The target is a DUF3168 domain-containing protein from Gammaproteobacteria.

Target sequence: MPPLFAICAANAGVTALLGDGPTRLYPFGDAPENVAKPYAVFQVLNGVPENYLDDPPDVDAWNIQIDIYATTGNSAEAVQKALRRALEGVCHITRLGRTGTEPSTQLKTTSLDISWYHPT

Starting minibinder sequence: SRYERRLAELLEQMSELEDRMMRAYRAIPPGDRARAEALKAQFQREFKPLHDRYQAVQAELAEARRQ

Computed backbone of the complex, before any changes:
Amino acid sequence: MPPLFAICAANAGVTALLGDGPTRLYPFGDAPENVAKPYAVFQVLNGVPENYLDDPPDVDAWNIQIDIYATTGNSAEAVQKALRRALEGVCHITRLGRTGTEPSTQLKTTSLDISWYHPT
Amino acid sequence: SRYERRLAELLEQMSELEDRMMRAYRAIPPGDRARAEALKAQFQREFKPLHDRYQAVQAELAEARRQ
Repeated sequence: MPPLFAICAANAGVTALLGDGPTRLYPFGDAPENVAKPYAVFQVLNGVPENYLDDPPDVDAWNIQIDIYATTGNSAEAVQKALRRALEGVCHITRLGRTGTEPSTQLKTTSLDISWYHPT
Repeated sequence: SRYERRLAELLEQMSELEDRMMRAYRAIPPGDRARAEALKAQFQREFKPLHDRYQAVQAELAEARRQ
């Protein structure tokens, strides 16, 4: 099973945007308060959200949400694209989020959700 | 370089942790939210020090390249 962080930190497309000394991809809650932009955070989603209606997720999948913060919408979308390209060959992209604005910081945000495809 | 070897070792350790947590998650009975939340918390506790070390080694490598 290829891991999320190792794949992204080794990918030149991702490190061109998130850096390589260090790579600005953090577990949820661990990003420094004054981190340089753009940056991303990830968190594990532990199960089926109760709002699924007709198409539940694959029960063999580990679901992860990646949130992206940038100074411009174009930067946020570039990071989303780089992460998608890095991950689409090794996991299932289950959602591409819309670009929005964080009200308190005015940072541009977007997201993607992934599931580890697990051919056991 | 010694930095690159250390980064590769840390990536392998984080990869093994993610894989172990995935297997543990699949063993949780469906609907057992308490066990799922506990596993998420355990993953965060174990991943954080590896990630912190990786970030520190990356910063050391970047500094070494500037010299």

All structures and changes in binding described here are computational predictions, not experimental observations.

## Trial 1: L11->I

The mutation L11->I, in the binder's first helix, ranked worse than the starting design. L11 had rested against F5 and A6 in a target helix, whereas the isoleucine variant could not be placed on the target with confidence. The two side chains are the same size, but isoleucine branches closer to the backbone, so shape may matter here. The starting design remained the running best.

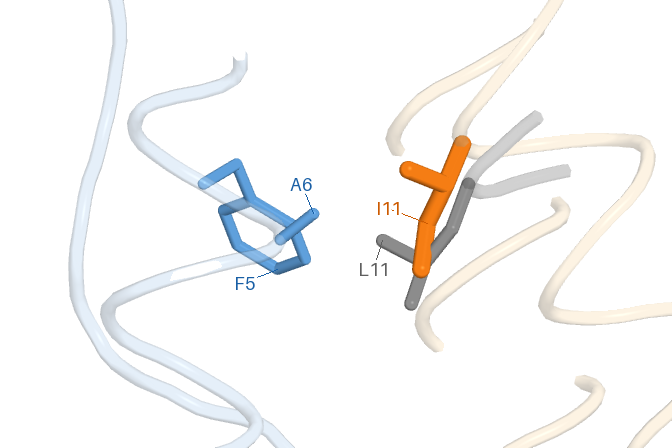
Binder mutation L11->I beside target F5 and A6, with the old side chain in gray, the new one in orange and the target's residues in blue. Dashes in these pictures mark polar contacts in a single prediction; the text follows the consensus of the predictions, so the two can differ.

## Trial 2: K40->Q

K40->Q, in the second helix, ranked worse and was dropped. The lysine had lain against target strand residue V44 and hydrogen-bonded to its backbone. With glutamine there was no reliable model of the complex. A shorter, uncharged side chain may have reached that backbone less easily.

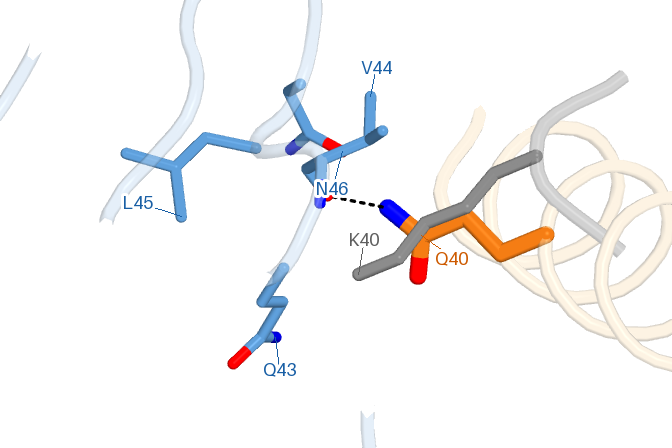
K40->Q near target Q43, V44, L45 and N46.

## Trial 3: L39->F

Changing the neighboring position, L39->F, gave a design that ranked worse, and leucine stayed. L39 had packed against target W62. Two aromatic rings can pair well, but the phenylalanine variant had no dependable placement, perhaps because the larger, stiffer side chain did not fit.

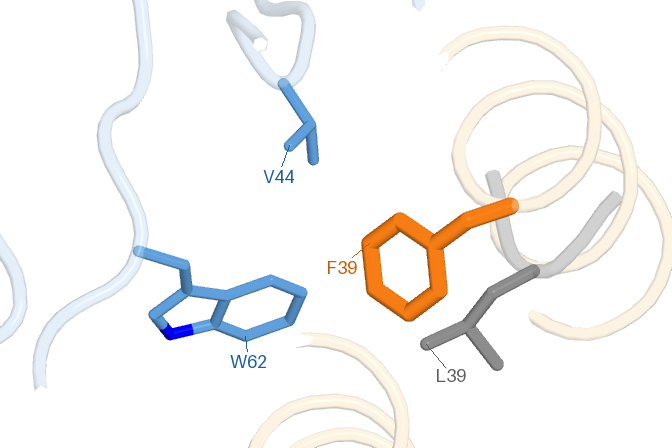
L39->F with target V44 and W62.

## Trial 4: A59->V

With A59->V, late in the second helix, the design ranked far better and became the running best. Alanine had only grazed G21 in a target loop, while valine packed against P22. Its two extra methyl groups plausibly supplied the reach to cover the nonpolar proline ring. Elsewhere, binder Q58 gained contact with target D20, and binder Y25 with target A61.

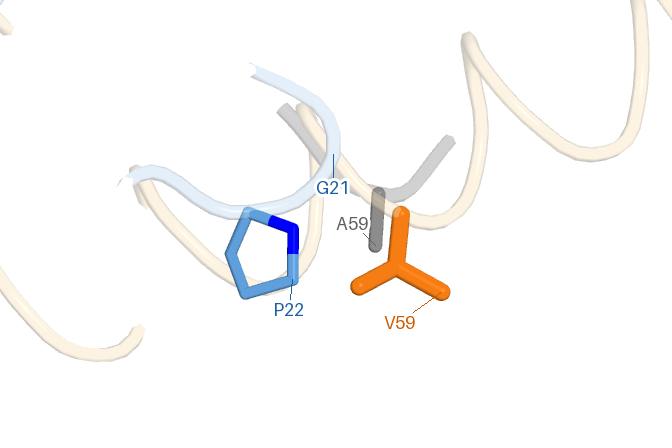
A59->V beside target G21 and P22.

## Trial 5: Y25->W and G31->T

Together, Y25->W in the first helix and G31->T in the connecting loop ranked about the same as the running best, and neither was kept. Y25 had touched target G47, A61 and W62 and hydrogen-bonded to the G47 backbone. Tryptophan packed against N46 and W62 and bonded to the A61 backbone instead. One aromatic hydrogen-bond donor seems to have stood in for another. Position 31 made no lasting target contact in either form.

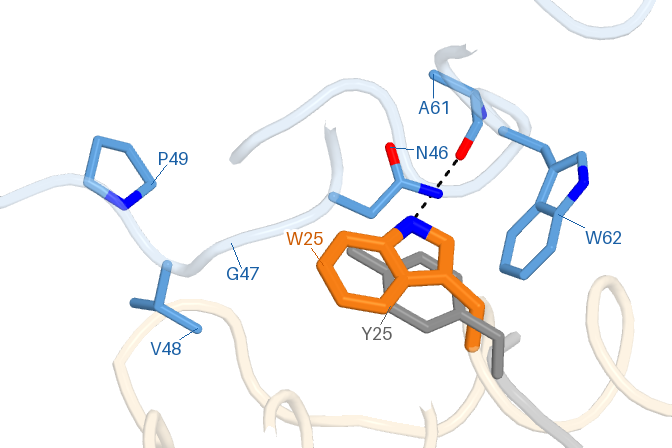
Y25->W among target N46, G47, A61 and W62.

## Trial 6: G31->F and K40->W

The pair G31->F and K40->W ranked worse and was discarded. F31 reached target P56, where glycine had made no stable contact. W40 spread across target V44, N46, G47 and W62, but lacked the backbone hydrogen bond that lysine made, in this design to L45. Binder Y25 also lost contact with target A61. The lost bond would fit the result of K40->Q, although removing a flexible loop glycine could also have been costly.

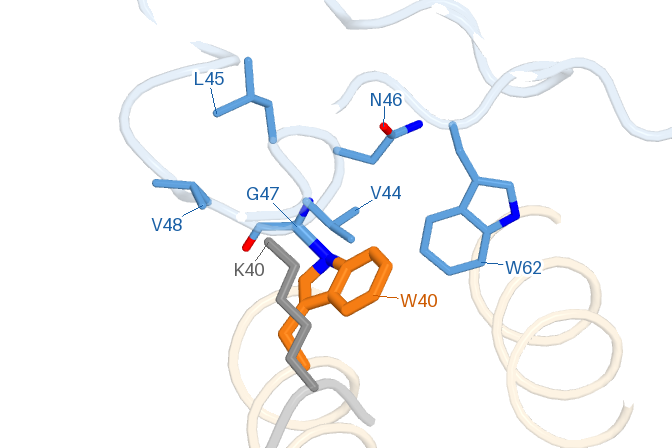
K40->W with target V44, L45, N46, G47 and W62.

## Trial 7: H51->Q

H51->Q, in the middle of the second helix, ranked far worse, so histidine was retained. Its ring had nestled against target F5, Y26 and P27 while hydrogen-bonding to the L25 backbone. The glutamine variant yielded no trustworthy complex. Glutamine can donate a hydrogen bond too, but it probably could not replace a flat ring among these cyclic side chains.

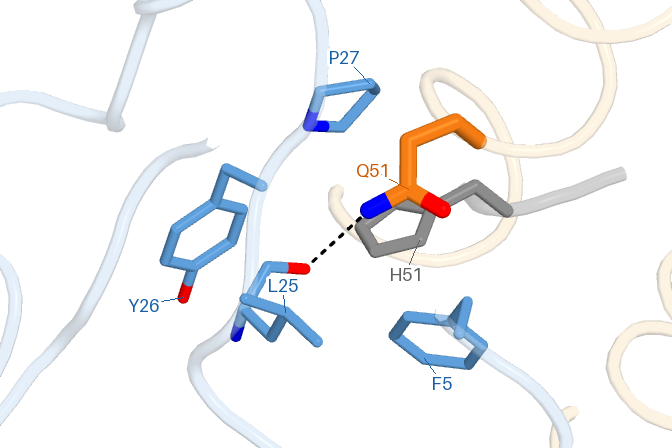
H51->Q among target F5, L25, Y26 and P27.

## Trial 8: Q44->H

The design carrying Q44->H, in the second helix, ranked better and took over as the running best. Glutamine had leaned on F28 in a target loop. Histidine instead packed against target D30 and hydrogen-bonded to it, while binder F43 and F47 also lost contact with F28. A ring NH is a good partner for a carboxylate, and this pairing apparently outweighed the lost packing.

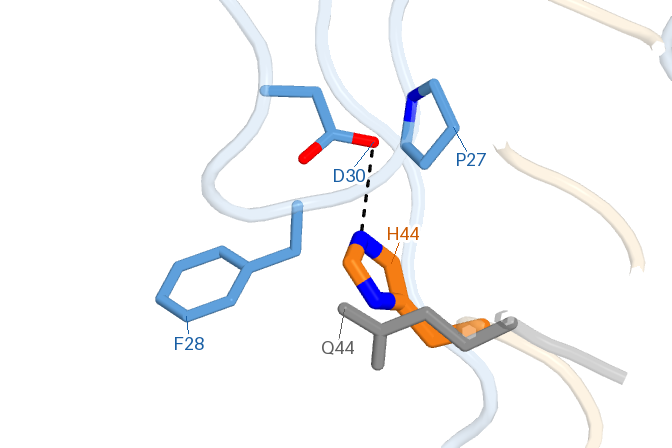
Q44->H near target P27, F28 and D30.

## Trial 9: F47->Y

F47->Y, one helical turn further along, ranked far worse and was not kept. Phenylalanine had occupied a nonpolar patch formed by target F5, P27 and F42. Tyrosine kept P27 and picked up F28, but left both F5 and F42, suggesting that the patch could not accommodate a hydroxyl group. Binder M14, S15 and M22 gained contacts, but L11 lost target F5, Q58 lost target D20, and E18 lost its hydrogen bond to the target L4 backbone.

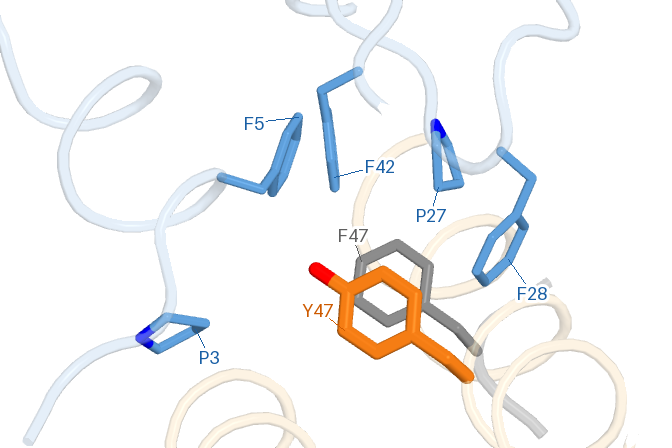
F47->Y with target F5, P27, F28 and F42.

## Trial 10: E18->D

Shortening a first-helix side chain with E18->D produced a design that ranked worse, and glutamate stayed. Both residues touched target P3, but only glutamate hydrogen-bonded to the L4 backbone. Binder L11 also lost contact with target F5. Since the charge was unchanged, the likely problem was reach, as aspartate is one methylene shorter.

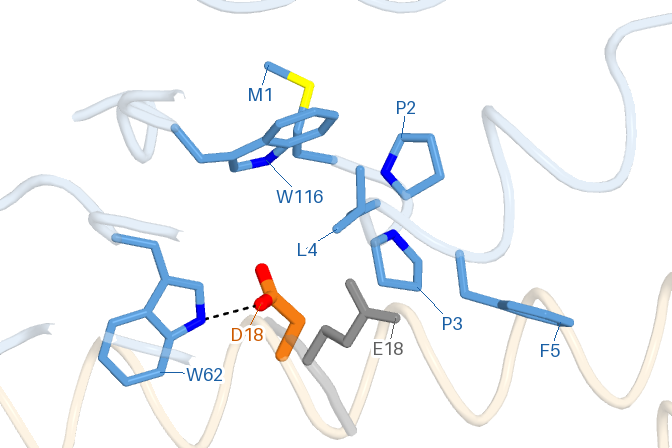
E18->D beside target P3, L4 and F5.

## Trial 11: A36->P and F43->Y

Made together in the second helix, A36->P and F43->Y ranked worse, and both were dropped. The backbone of A36 had hydrogen-bonded to target N46, which proline merely brushed. Y43 preserved the phenylalanine's contact with target V44 and added W62. Proline has no backbone NH and restricts helix geometry, making it a reasonable suspect, but the two effects could not be separated.

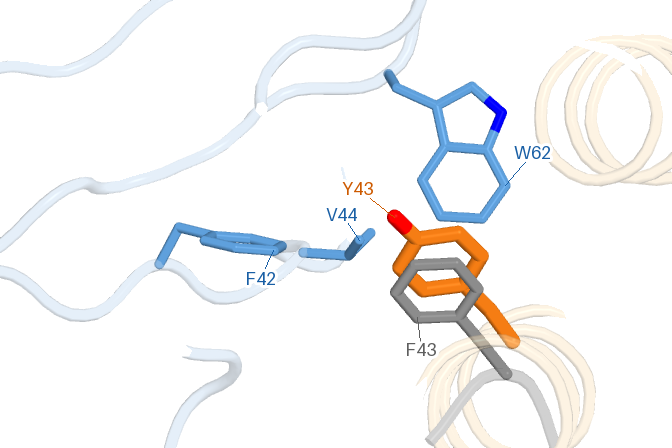
F43->Y near target F42, V44 and W62.

## Trial 12: D32->M

The loop mutation D32->M ranked level with the running best and was not adopted. Neither aspartate nor methionine made sustained contact with the target, although binder Y25 gained a contact with target D60. With no partner nearby, the charge at this position appeared to matter little.

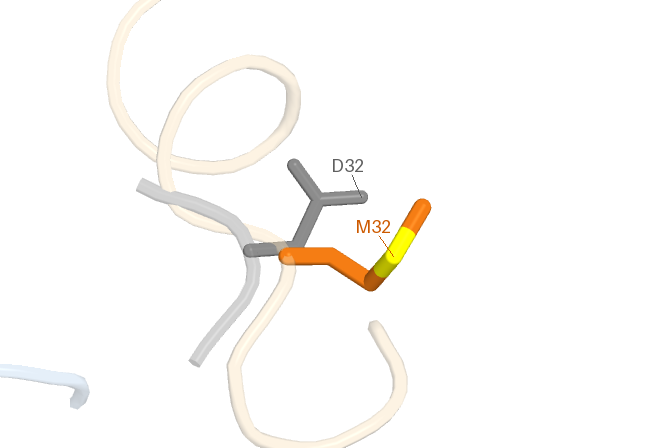
D32->M, with the old binder laid onto the new pose and no target residue close enough to be drawn.

## Trial 13: Q55->D

Q55->D, in the second helix, ranked far worse, leaving the running best unchanged. Glutamine had packed against target P22 and Y26 and hydrogen-bonded to the T23 backbone. No convincing placement emerged with aspartate. An amide can donate a hydrogen bond to a backbone carbonyl and a carboxylate cannot, which may explain the loss.

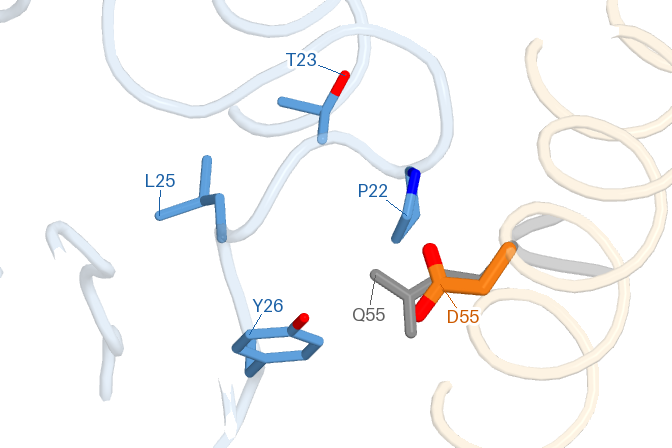
Q55->D with target P22, T23, L25 and Y26.

## Trial 14: L11->F and Q55->E

Combining L11->F with Q55->E gave a design that ranked far worse and was set aside. The complex became too uncertain to show what replaced the contacts of L11 with target F5 and A6, or those of Q55 with target P22, T23 and Y26. Glutamate has glutamine's length but, like aspartate, lacks its donor group. Phenylalanine may also have crowded the target helix, so either mutation could have been responsible.

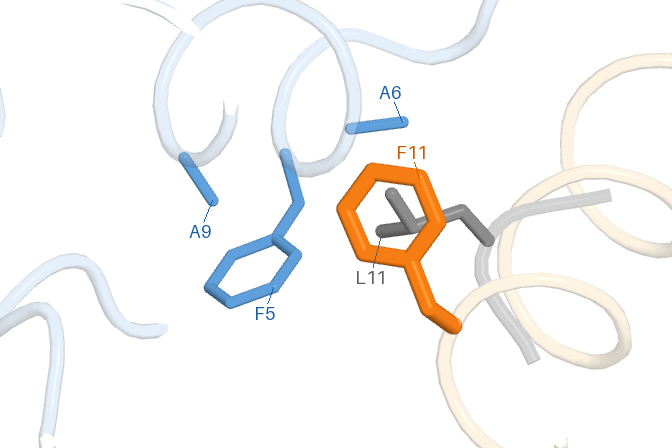
L11->F beside target F5, A6 and A9.

## Trial 15: H51->F

With H51->F the design ranked far worse, and histidine again stayed. Phenylalanine packed against target F5, L25, Y26 and P27, but could not make the hydrogen bond to the L25 backbone. Binder H44 lost its bond to target D30, F47 lost target F5, and Q58 lost target D20. Glutamine had offered a donor without a ring, and phenylalanine a ring without a donor. The site therefore seems to need both.

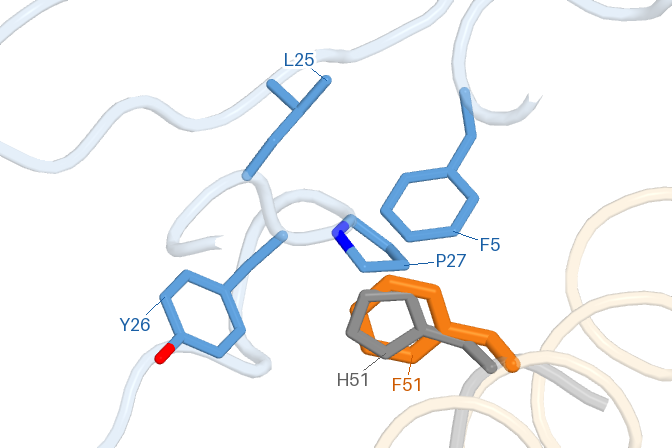
H51->F among target F5, L25, Y26 and P27.

## Trial 16: Q58->N

Q58->N, late in the second helix, ranked far worse and was not carried forward. Glutamine had lain against target D20 and P22 and hydrogen-bonded to both the backbone and the side chain of T23. The asparagine variant could not be positioned reliably. It carries the same amide on a shorter stalk, probably too short to make both bonds.

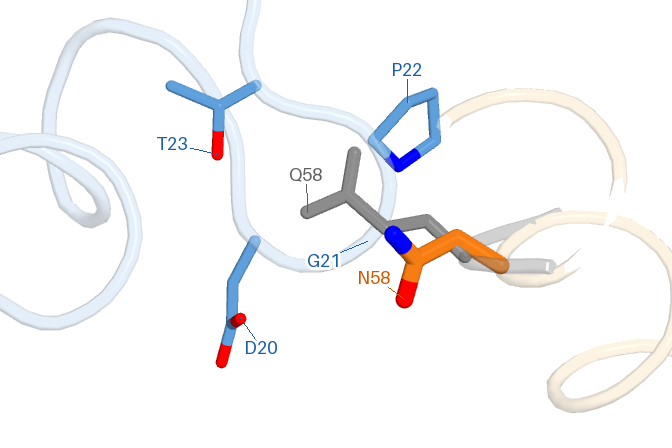
Q58->N beside target D20, G21, P22 and T23.

## Trial 17: M21->D and A36->F

The combination of M21->D in the first helix and A36->F in the second ranked better, and both entered the running best. Methionine had touched target W62, whereas aspartate had no steady partner. F36 traded the backbone hydrogen bond to target N46 for packing across V44, L45, N46 and W62. Binder E18 gained contact with target F5 and a bond to the A6 backbone, and binder Y25 reached target V44. A broad ring covering the target's strands is an attractive explanation, but neither mutation was tested alone.

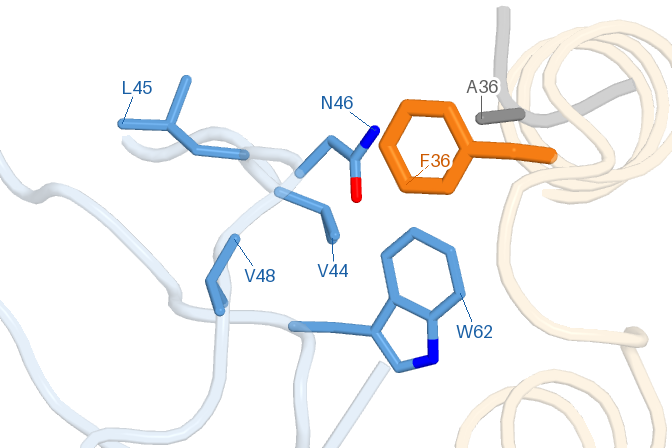
A36->F with target V44, L45, N46 and W62.

## Trial 18: D52->A

D52->A, in the second helix, ranked better and became the new running best. Neither residue held a contact with the target. One turn away, however, binder K48 formed a salt bridge with target D30, while binder L11 and E18 lost their contacts with target F5. The effect was presumably indirect: removing the aspartate may have freed K48 from a competing partner or eased repulsion from D30. Alanine also tends to stabilize helices.

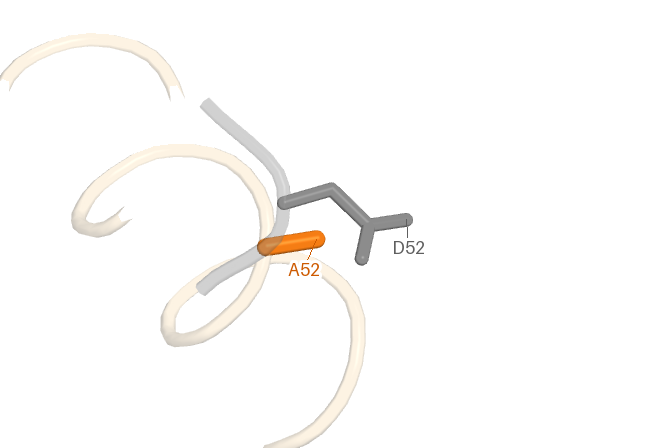
D52->A, with no target residue close enough to be drawn.

## Trial 19: Y25->R

Y25->R ranked worse, so tyrosine remained. It had packed against target G47, P49 and W62 and hydrogen-bonded to the V48 backbone. Arginine touched V44 and W62 without that bond, and the binder shifted on the target. Binder L11, E18 and M22 gained contacts, evidently without making up the difference. Alongside the tolerated tryptophan, this suggests a preference for an aromatic hydrogen-bond donor.

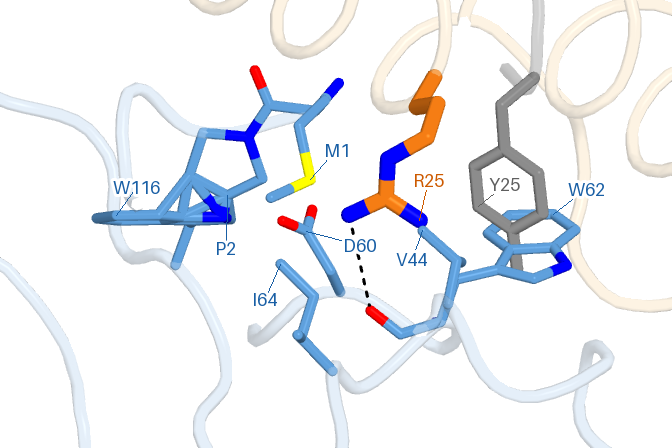
Y25->R near target V44, D60 and W62.

## The final design

The best design overall came from trial 18 and carried M21->D, A36->F, Q44->H, D52->A and A59->V. It ranked far better than the start, and its interface was predicted with confidence.

Final sequence: SRYERRLAELLEQMSELEDRDMRAYRAIPPGDRARFEALKAQFHREFKPLHARYQAVQVELAEARRQ

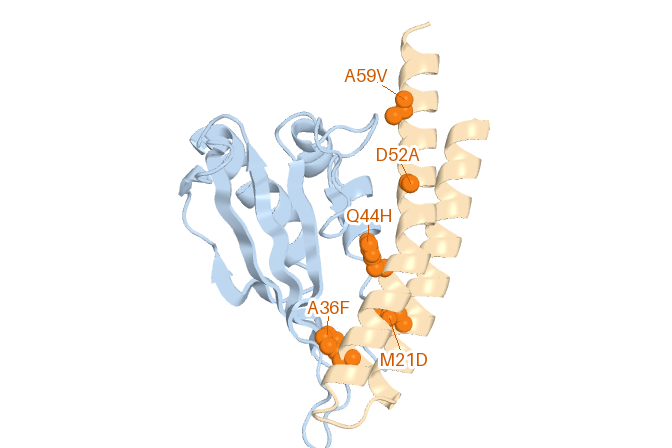
The whole final complex, with the target in pale blue, the binder in pale orange and the side chains that differ from the start as orange spheres.

## What the predictions favor

The predictions place the most sensitive positions along the binder's second helix. They favor phenylalanine at 47 against target P27, and histidine at 51 to pack among target F5, Y26 and P27 while bonding to the L25 backbone. Target loop D20 to T23 is best served by glutamines at 55 and 58 for hydrogen bonds and valine at 59 to cover P22. Target D30 suits histidine at 44 and lysine at 48, with alanine rather than aspartate nearby at 52.

Along the target's strands, the models prefer an aromatic donor at binder position 25, leucine at 39 and lysine at 40. Phenylalanine at 36 is supported only together with aspartate at 21, which bonded to the target M1 backbone in the final complex. Near the target's N-terminus, leucine at 11 and glutamate at 18 are preferred.

The predictions argue against shortening the polar side chains at binder positions 18 and 58, placing an acid at 55, adding a hydroxyl at 47, or giving up either the ring or the donor at 51. Extra bulk was no guarantee of a better rank, particularly when a hydrogen bond to the target's backbone was lost with it.